# Designing a nanobody against the Leucobacter tail terminator

The target is the tail terminator from Leucobacter: MEAYEFINVEHELIAVVKAQARVAASVKVDSDRHAEFVQVTRVGGTAGMVTDRPMVTFYAWGPTDRKAHDLAALVRRRVHSLSRLGEVPVYRVIEVGGLARAPDPVDGSPRYQFTVELRLRGMQAT

The starting nanobody, numbered sequentially along its chain: QVQLVESGGGLVQAGGSLRLSCAASGSIADALGAGWYRQAPGKQRELVAAIDSDGELHYADSVKGRFTLSRDNAKNTVYLQMNSLKPEDTAVYYCNVQLRRQYWGQGTQVTVSS

This is the structural model for those sequences.
């Protein structure tokens, strides 16, 4: 029986954000983050034998609430448009949490968030 | 590379006013944002006021109606007018300018005595 494995969703989504929104992105937030920045965090999700269903939250910072909102909205549009992520098809993108204002709890810096569930095909392990 | 020099801090009695200035060594006309953060002893730095490239303003709730942020692109300067000062406003105030990267001044002390 062949095994299936799943892509690193956070790393692949960081690559999407960097390429399509042209901002810095990471799983971690340092105190020296860029002015416009996106954090990508897998917050859960389930997996079947050949399908992964990660739940991922995106946090977008900007210099004001409006700029943070616009960055979050841009990233949201690109994520909802995905037909593939890395080398695998994206079967669905389901919004489980819409755009919401979420100031940085550390310093009140302007930030917006949204959360999606993706449905991805696995890759056959070699 | 942009250097930021703050001025205008000092000691003032409660109810008084101060005007902070932040002079930038280069153009800030294309900055994504500019503003001020503050850090009181034993506390984390917090956003006080910010203005973006479209002129949208943001103020912390604790300073709304008392502080006014403005900028003068011709002088590459950001101002914070602080009125009705309270002892709780005592902190080091840092200028912040957001081009692609963030730039910070070295800070200016504001002390409000009761």
């Amino acid at each position: 029986m062949e095994a299936y494995e799943f892509i690193n969703v956070e790393h692949e989504l960081i690559a999407v954000v960097k390429a399509q929104a042209r901002v810095a992105a990471s799983v971690k937030v340092d105190s020296d983050r860029h002015a416009e920045f996106v954090q990508v965090t897998r917050v859960g999700g389930t997996a079947g034998m050949v399908t992964d269903r990660p739940m991922v939250t995106f946090y977008a910072w900007g210099p004001t609430d409006r700029k943070a909102h616009d960055l979050a909205a841009l990233v949201r549009r690109r994520v909802h448009s995905l037909s593939r992520l890395g080398e695998v098809p994206v079967y669905r993108v389901i919004e489980v949490g819409g755009l919401a204002r979420a100031p940085d709890p550390v310093d009140g810096s302007p930030r917006y968030q949204f959360t999606v569930e993706l449905r991805l095909r696995g890759m056959q392990a070699t | 590379q942009v250097q930021l020099v703050e001025s205008g801090g000092g000691l003032v009695q409660a109810g008084g006013s101060l005007r902070l200035s932040c002079a930038a060594s280069g153009s800030i006309a294309d900055a994504l944002g500019a503003g001020w953060y503050r850090q009181a002893p034993g506390k984390q730095r917090e956003l006080v006021a910010a203005i973006d490239s479209d002129g949208e303003l943001h103020y912390a709730d604790s300073v709304k109606g008392r502080f006014t942020l403005s900028r003068d692109n011709a002088k590459n300067t950001v101002y914070l007018q602080m009125n009705s000062l309270k002892p709780e406003d005592t902190a080091v105030y840092y200028c912040n300018v957001q081009l692609r990267r963030q730039y910070w001044g070295q800070g200016t002390q504001v002390t409000v005595s009761s």

All structures and binding effects described here are computed rather than measured.

## The CDR1 and CDR2 contacts

How would L32->D + H58->I change binding, given that binder L32 rests against target E36 and binder H58 grazes target D65 and R101? The swaps are predicted to weaken it, so the starting design remains the reference, the best so far. The mutant cannot be placed reliably. Aspartate may repel target E36, though either swap could be responsible.

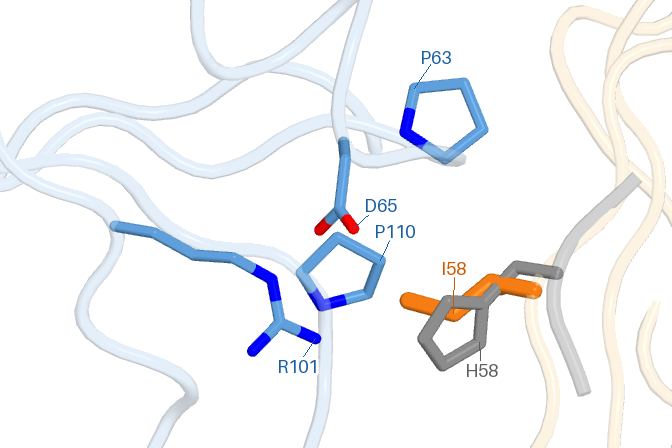
H58->I near target P63, D65, R101 and P110, with the old side chain gray, the new one orange and target residues blue. The close-ups each come from a single predicted structure, whose polar contacts are dashed; only those that persist from model to model count as bonds in the text.

Can L32->K + A34->V + E56->S be considered beneficial? Binder L32 meets target E36, binder A34 has no steady contact, and binder E56 forms a salt bridge with target R66. No, the prediction is unfavorable, and the binding position is uncertain. Serine cannot keep the salt bridge, which may contribute.

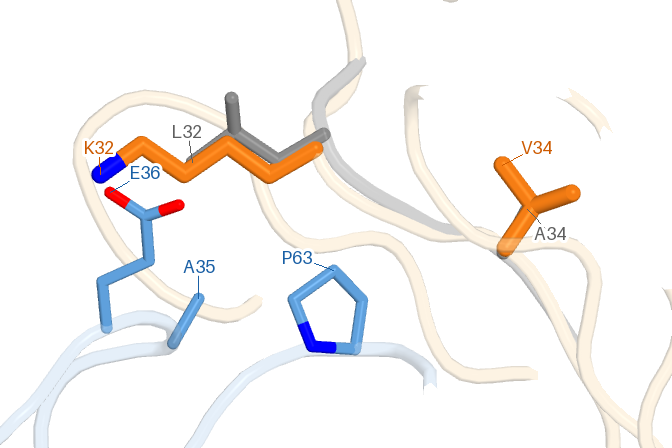
L32->K + A34->V overlaid on the reference pose, near target A35, E36 and P63.

Does D52->N make a stronger partner, where the aspartate hydrogen-bonds to target T64 and lies against target K67? No, a weaker one is predicted, with no dependable placement. Asparagine keeps the size but removes the charge, suggesting that an acid suits this spot near the target lysine.

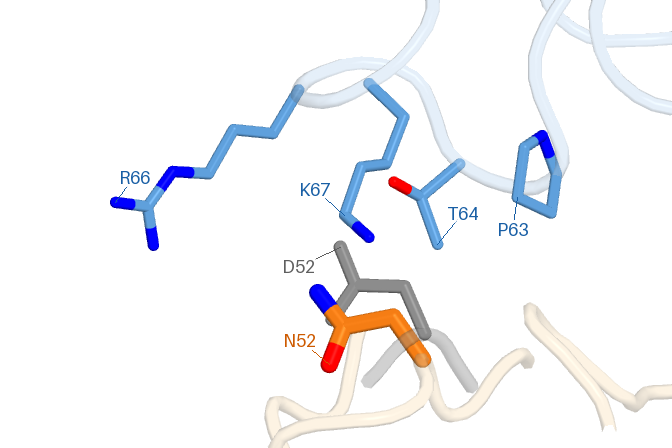
D52->N beside target P63, T64, R66 and K67.

Does S53->T + D54->N hold on as well? Binder S53 hydrogen-bonds to target K67, and binder D54 forms salt bridges with target R66 and K67. No, its modelled hold is weaker and its contacts are unresolved. Losing those charge pairs is a plausible cause, although threonine may also matter.

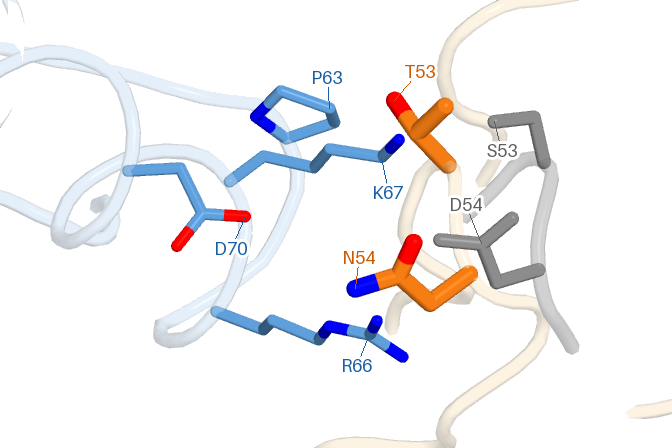
S53->T + D54->N overlaid on the reference pose, near target R66, K67 and D70.

## CDR3 and its neighboring loops

Does L32->M + S53->Q + Q98->M help or hurt? The original residues touch target E36, target K67, and target A35 and P63, respectively. It is predicted to hurt. With three swaps and no reliable bound structure, the loss cannot be assigned to any one.

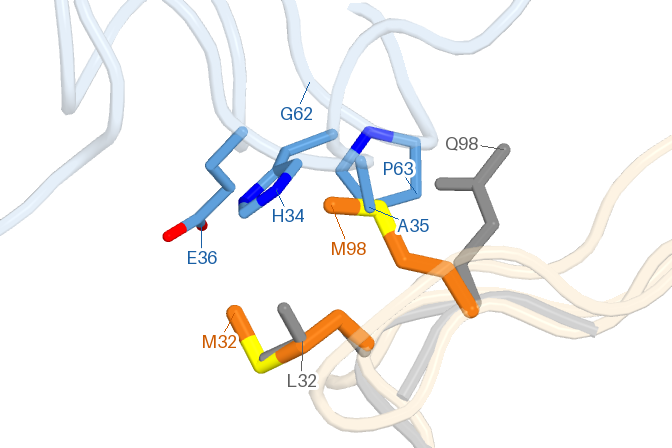
L32->M + Q98->M overlaid on the reference pose, near target A35, E36 and P63.

How would Q98->E + L99->I + R100->G change the interaction? Binder Q98 lies against target A35 and P63, while binder L99 brushes that alanine and binder R100 shares a backbone hydrogen bond with it. The computed interaction weakens, and its geometry is uncertain. Glycine may loosen the loop, and glutamate may suit its nonpolar neighbors poorly.

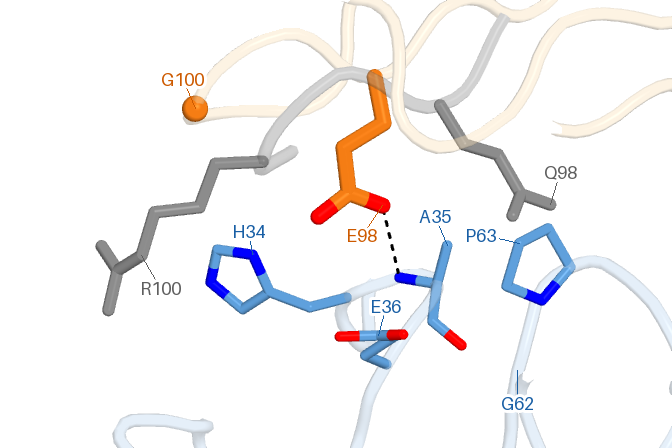
Q98->E + R100->G beside target H34, A35, E36 and P63.

Is A50->W + I51->H + Q102->N beneficial? Binder A50 and I51 both skim target T64, while binder Q102 touches target A35 and hydrogen-bonds to the backbone of target R33. No, it is predicted to be detrimental, and no clear pose emerges. Tryptophan might crowd the interface, or the shorter asparagine might miss the hydrogen bond.

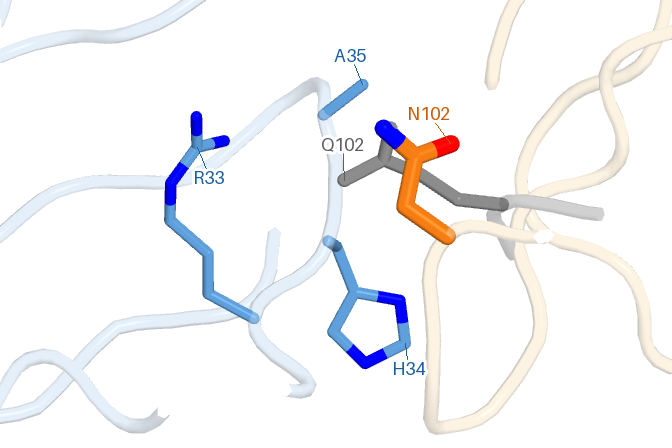
Q102->N beside target R33, H34 and A35.

Does R100->E, at the residue whose backbone bonds to target A35, give the target a stronger partner? No, the modelled partner is weaker and cannot be positioned with confidence. Glutamate could make the same backbone bond, so the charge reversal may be the problem.

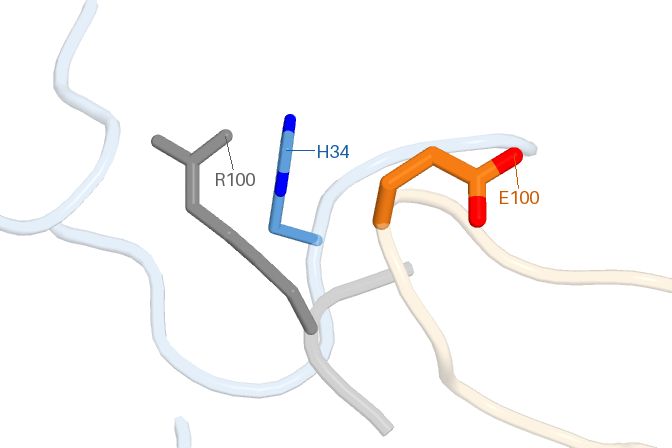
R100->E beside target H34.

Does L32->H, replacing the leucine against target E36, hold on as well as before? No, it is expected to hold less well. Its contacts are undetermined, but this position may prefer a branched nonpolar side chain to a polar ring.

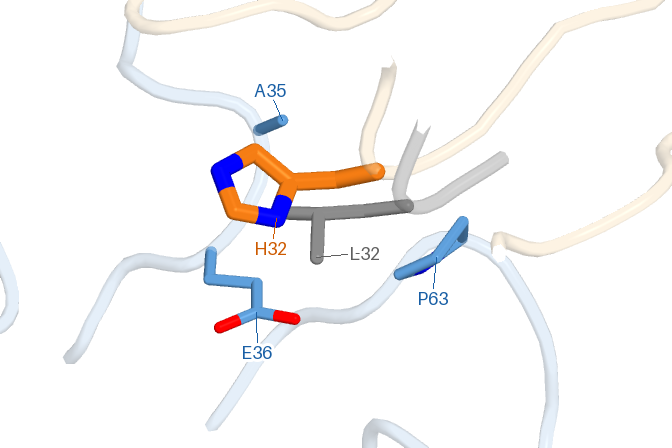
L32->H beside target A35, E36 and P63.

## CDR3 beside target H34 and A35

Does L99->F + R100->L help or hurt, where the leucine grazes target A35 and the arginine bonds to its backbone? It helps in the prediction, and both swaps enter the reference. Both contacts persist, while binder Q102 stops resting on target A35. These contacts do not explain the gain.

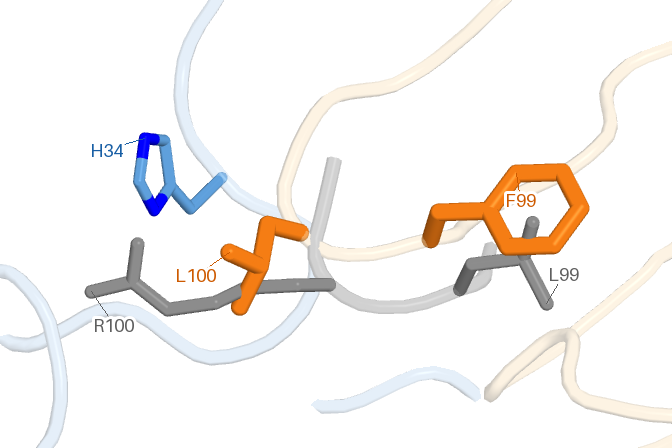
L99->F + R100->L near target H34.

How would L100->K change binding, given the leucine's backbone bond to target A35? It is predicted to strengthen it, and the reference now carries F99 and K100. Lysine keeps the bond and settles against target H34, and binder Q102 regains its contact with target A35. A long, flexible chain may lie along the histidine while leaving its charge in water.

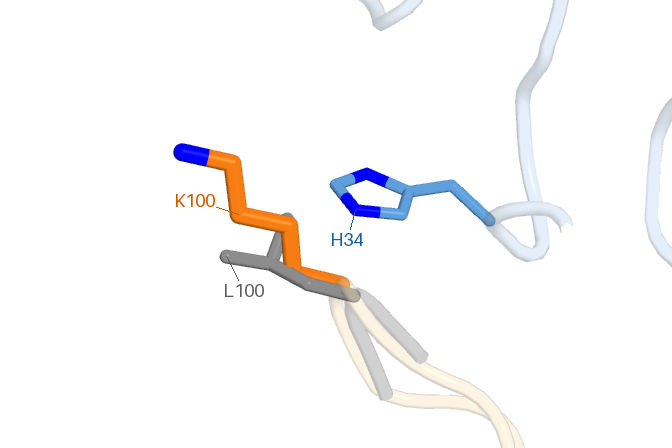
L100->K beside target H34.

Can S53->P + K100->Y be regarded as beneficial, when the serine now only skims target K67 and the lysine engages target H34 and A35? No, it is computed to be strongly detrimental, with no trustworthy placement. Proline could distort CDR2, or tyrosine could fit poorly beside the target histidine.

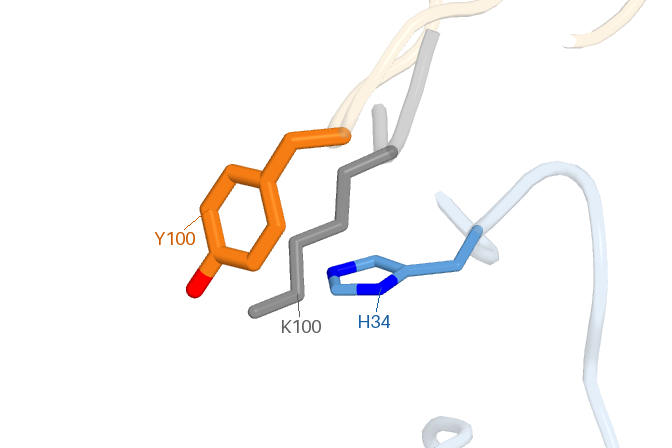
K100->Y overlaid on the reference pose, beside target H34.

## The loops across target R33–A35 and P63–K67

Does D52->H + H58->G + K100->N make a stronger partner? Binder D52 contacts target T64 and K67, binder H58 now leans on target P110, and binder K100 meets target H34 and A35. No, a far weaker one is predicted, its contacts unresolved. Replacing three contacting side chains together may remove too much support.

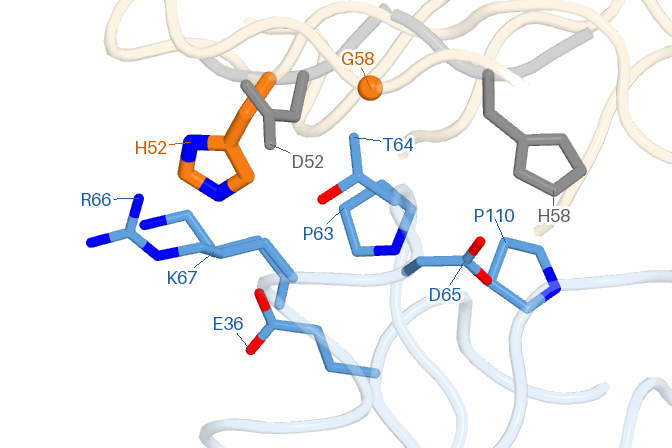
D52->H + H58->G near target T64, R66, K67 and P110.

Does F99->L hold on as well, given that the phenylalanine hardly reaches target A35? No, its predicted hold is much weaker. Leucine makes the same faint contact, so direct interactions offer no explanation. The ring may instead support the shape of CDR3.

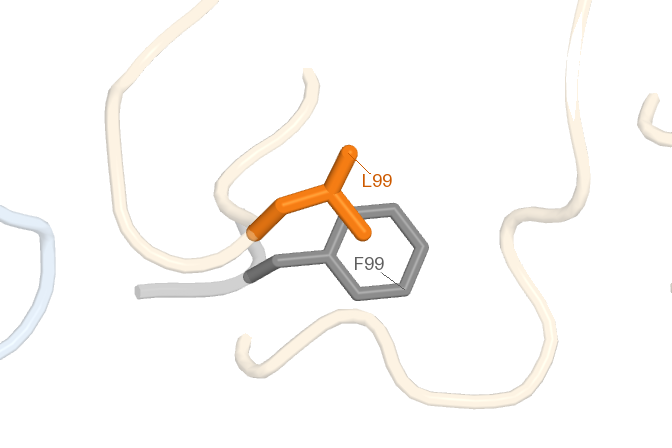
F99->L, with no target residue close enough to be drawn.

Does G33->F help or hurt, where the glycine just brushes target P63? It hurts greatly in the prediction, leaving no reliable pose. A rigid aromatic ring may not fit this space.

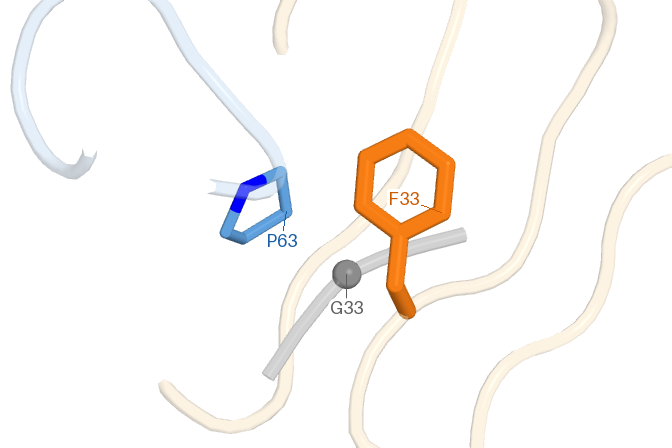
G33->F beside target P63.

How would E56->N change the interaction, now that the glutamate rests against target R66 without a salt bridge? The computed interaction weakens sharply, and the placement is uncertain. Glutamate's reach and negative charge may both still matter beside the arginine.

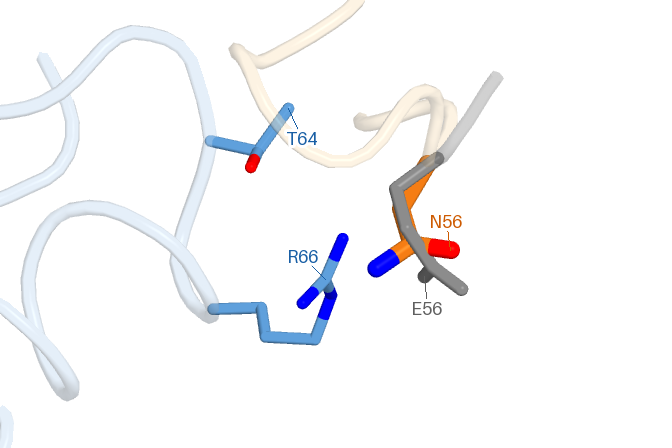
E56->N overlaid on the reference pose, near target T64 and R66.

Is G33->L + Q98->M + Q102->V beneficial? The glycine grazes target P63, binder Q98 touches target A35 and P63, and binder Q102 meets target A35 and the backbone of target R33. Yes, it is predicted to be beneficial, and all three swaps join the reference.

Binder L33 lightly touches target P63 and T64, and binder M98 keeps the glutamine's partners. Binder V102 lies against target R33 and A35 and forms a backbone-to-backbone hydrogen bond with the former. The nanobody also shifts: its L32 moves from target E36 to P63, and its R45 and W104 settle against target D107, while its Y37 loses target D107 and S109.

Nonpolar side chains plausibly suit the target's alanine and proline, but no single swap can take the credit. Q98->M also appears in an earlier, unfavorable mutant.

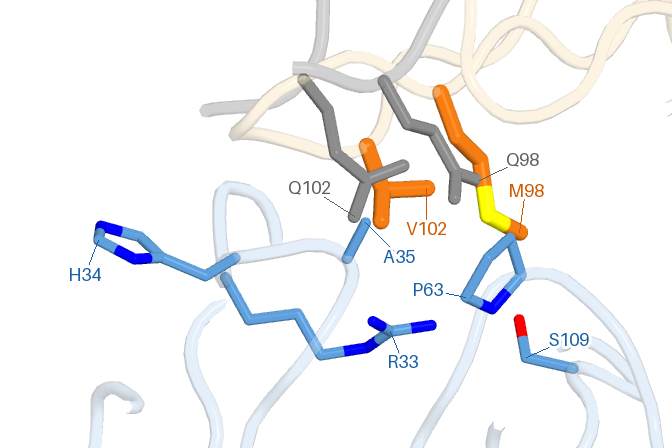
Q98->M + Q102->V near target R33, H34, A35 and P63.

## The whole interface

The best design overall carries G33->L + Q98->M + L99->F + R100->K + Q102->V: QVQLVESGGGLVQAGGSLRLSCAASGSIADALLAGWYRQAPGKQRELVAAIDSDGELHYADSVKGRFTLSRDNAKNTVYLQMNSLKPEDTAVYYCNVMFKRVYWGQGTQVTVSS

Its predicted binding is far better than that of the starting design, with moderate confidence in the modelled interface.

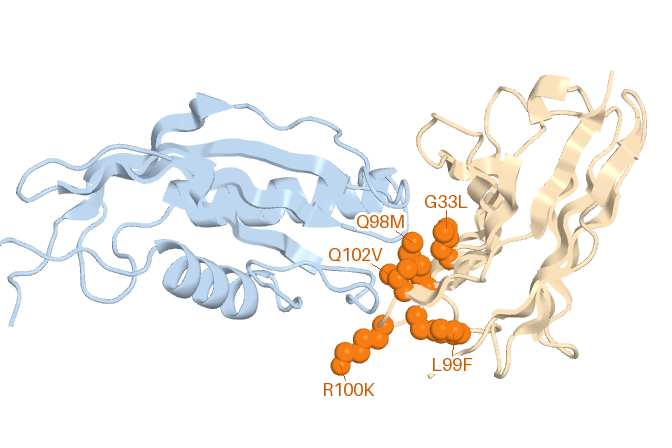
The final complex, with the target pale blue, the binder pale orange and side chains that differ from the start as orange spheres.

The predictions favor a CDR3 that follows target D32 to A35, held by backbone hydrogen bonds from binder positions 100 and 102. Lysine is preferred at binder position 100, beside target H34, and the unchanged binder R101 forms a salt bridge with target D32. Phenylalanine is favored over leucine at binder position 99 despite making little contact.

Around target A35 and P63, the favored combination is nonpolar: binder L32, L33, M98 and V102, the last three supported only as a group. Near target R66 and K67, the predictions favor keeping the acidic binder D52, D54 and E56, with single swaps supporting D52 and E56. The binder's framework adds R45 and W104 against target D107, though no alternatives are tested there.

On the binder, the predictions argue against neutralizing those CDR2 acids, placing glutamate at 100, putting histidine at 32 or adding phenylalanine at 33.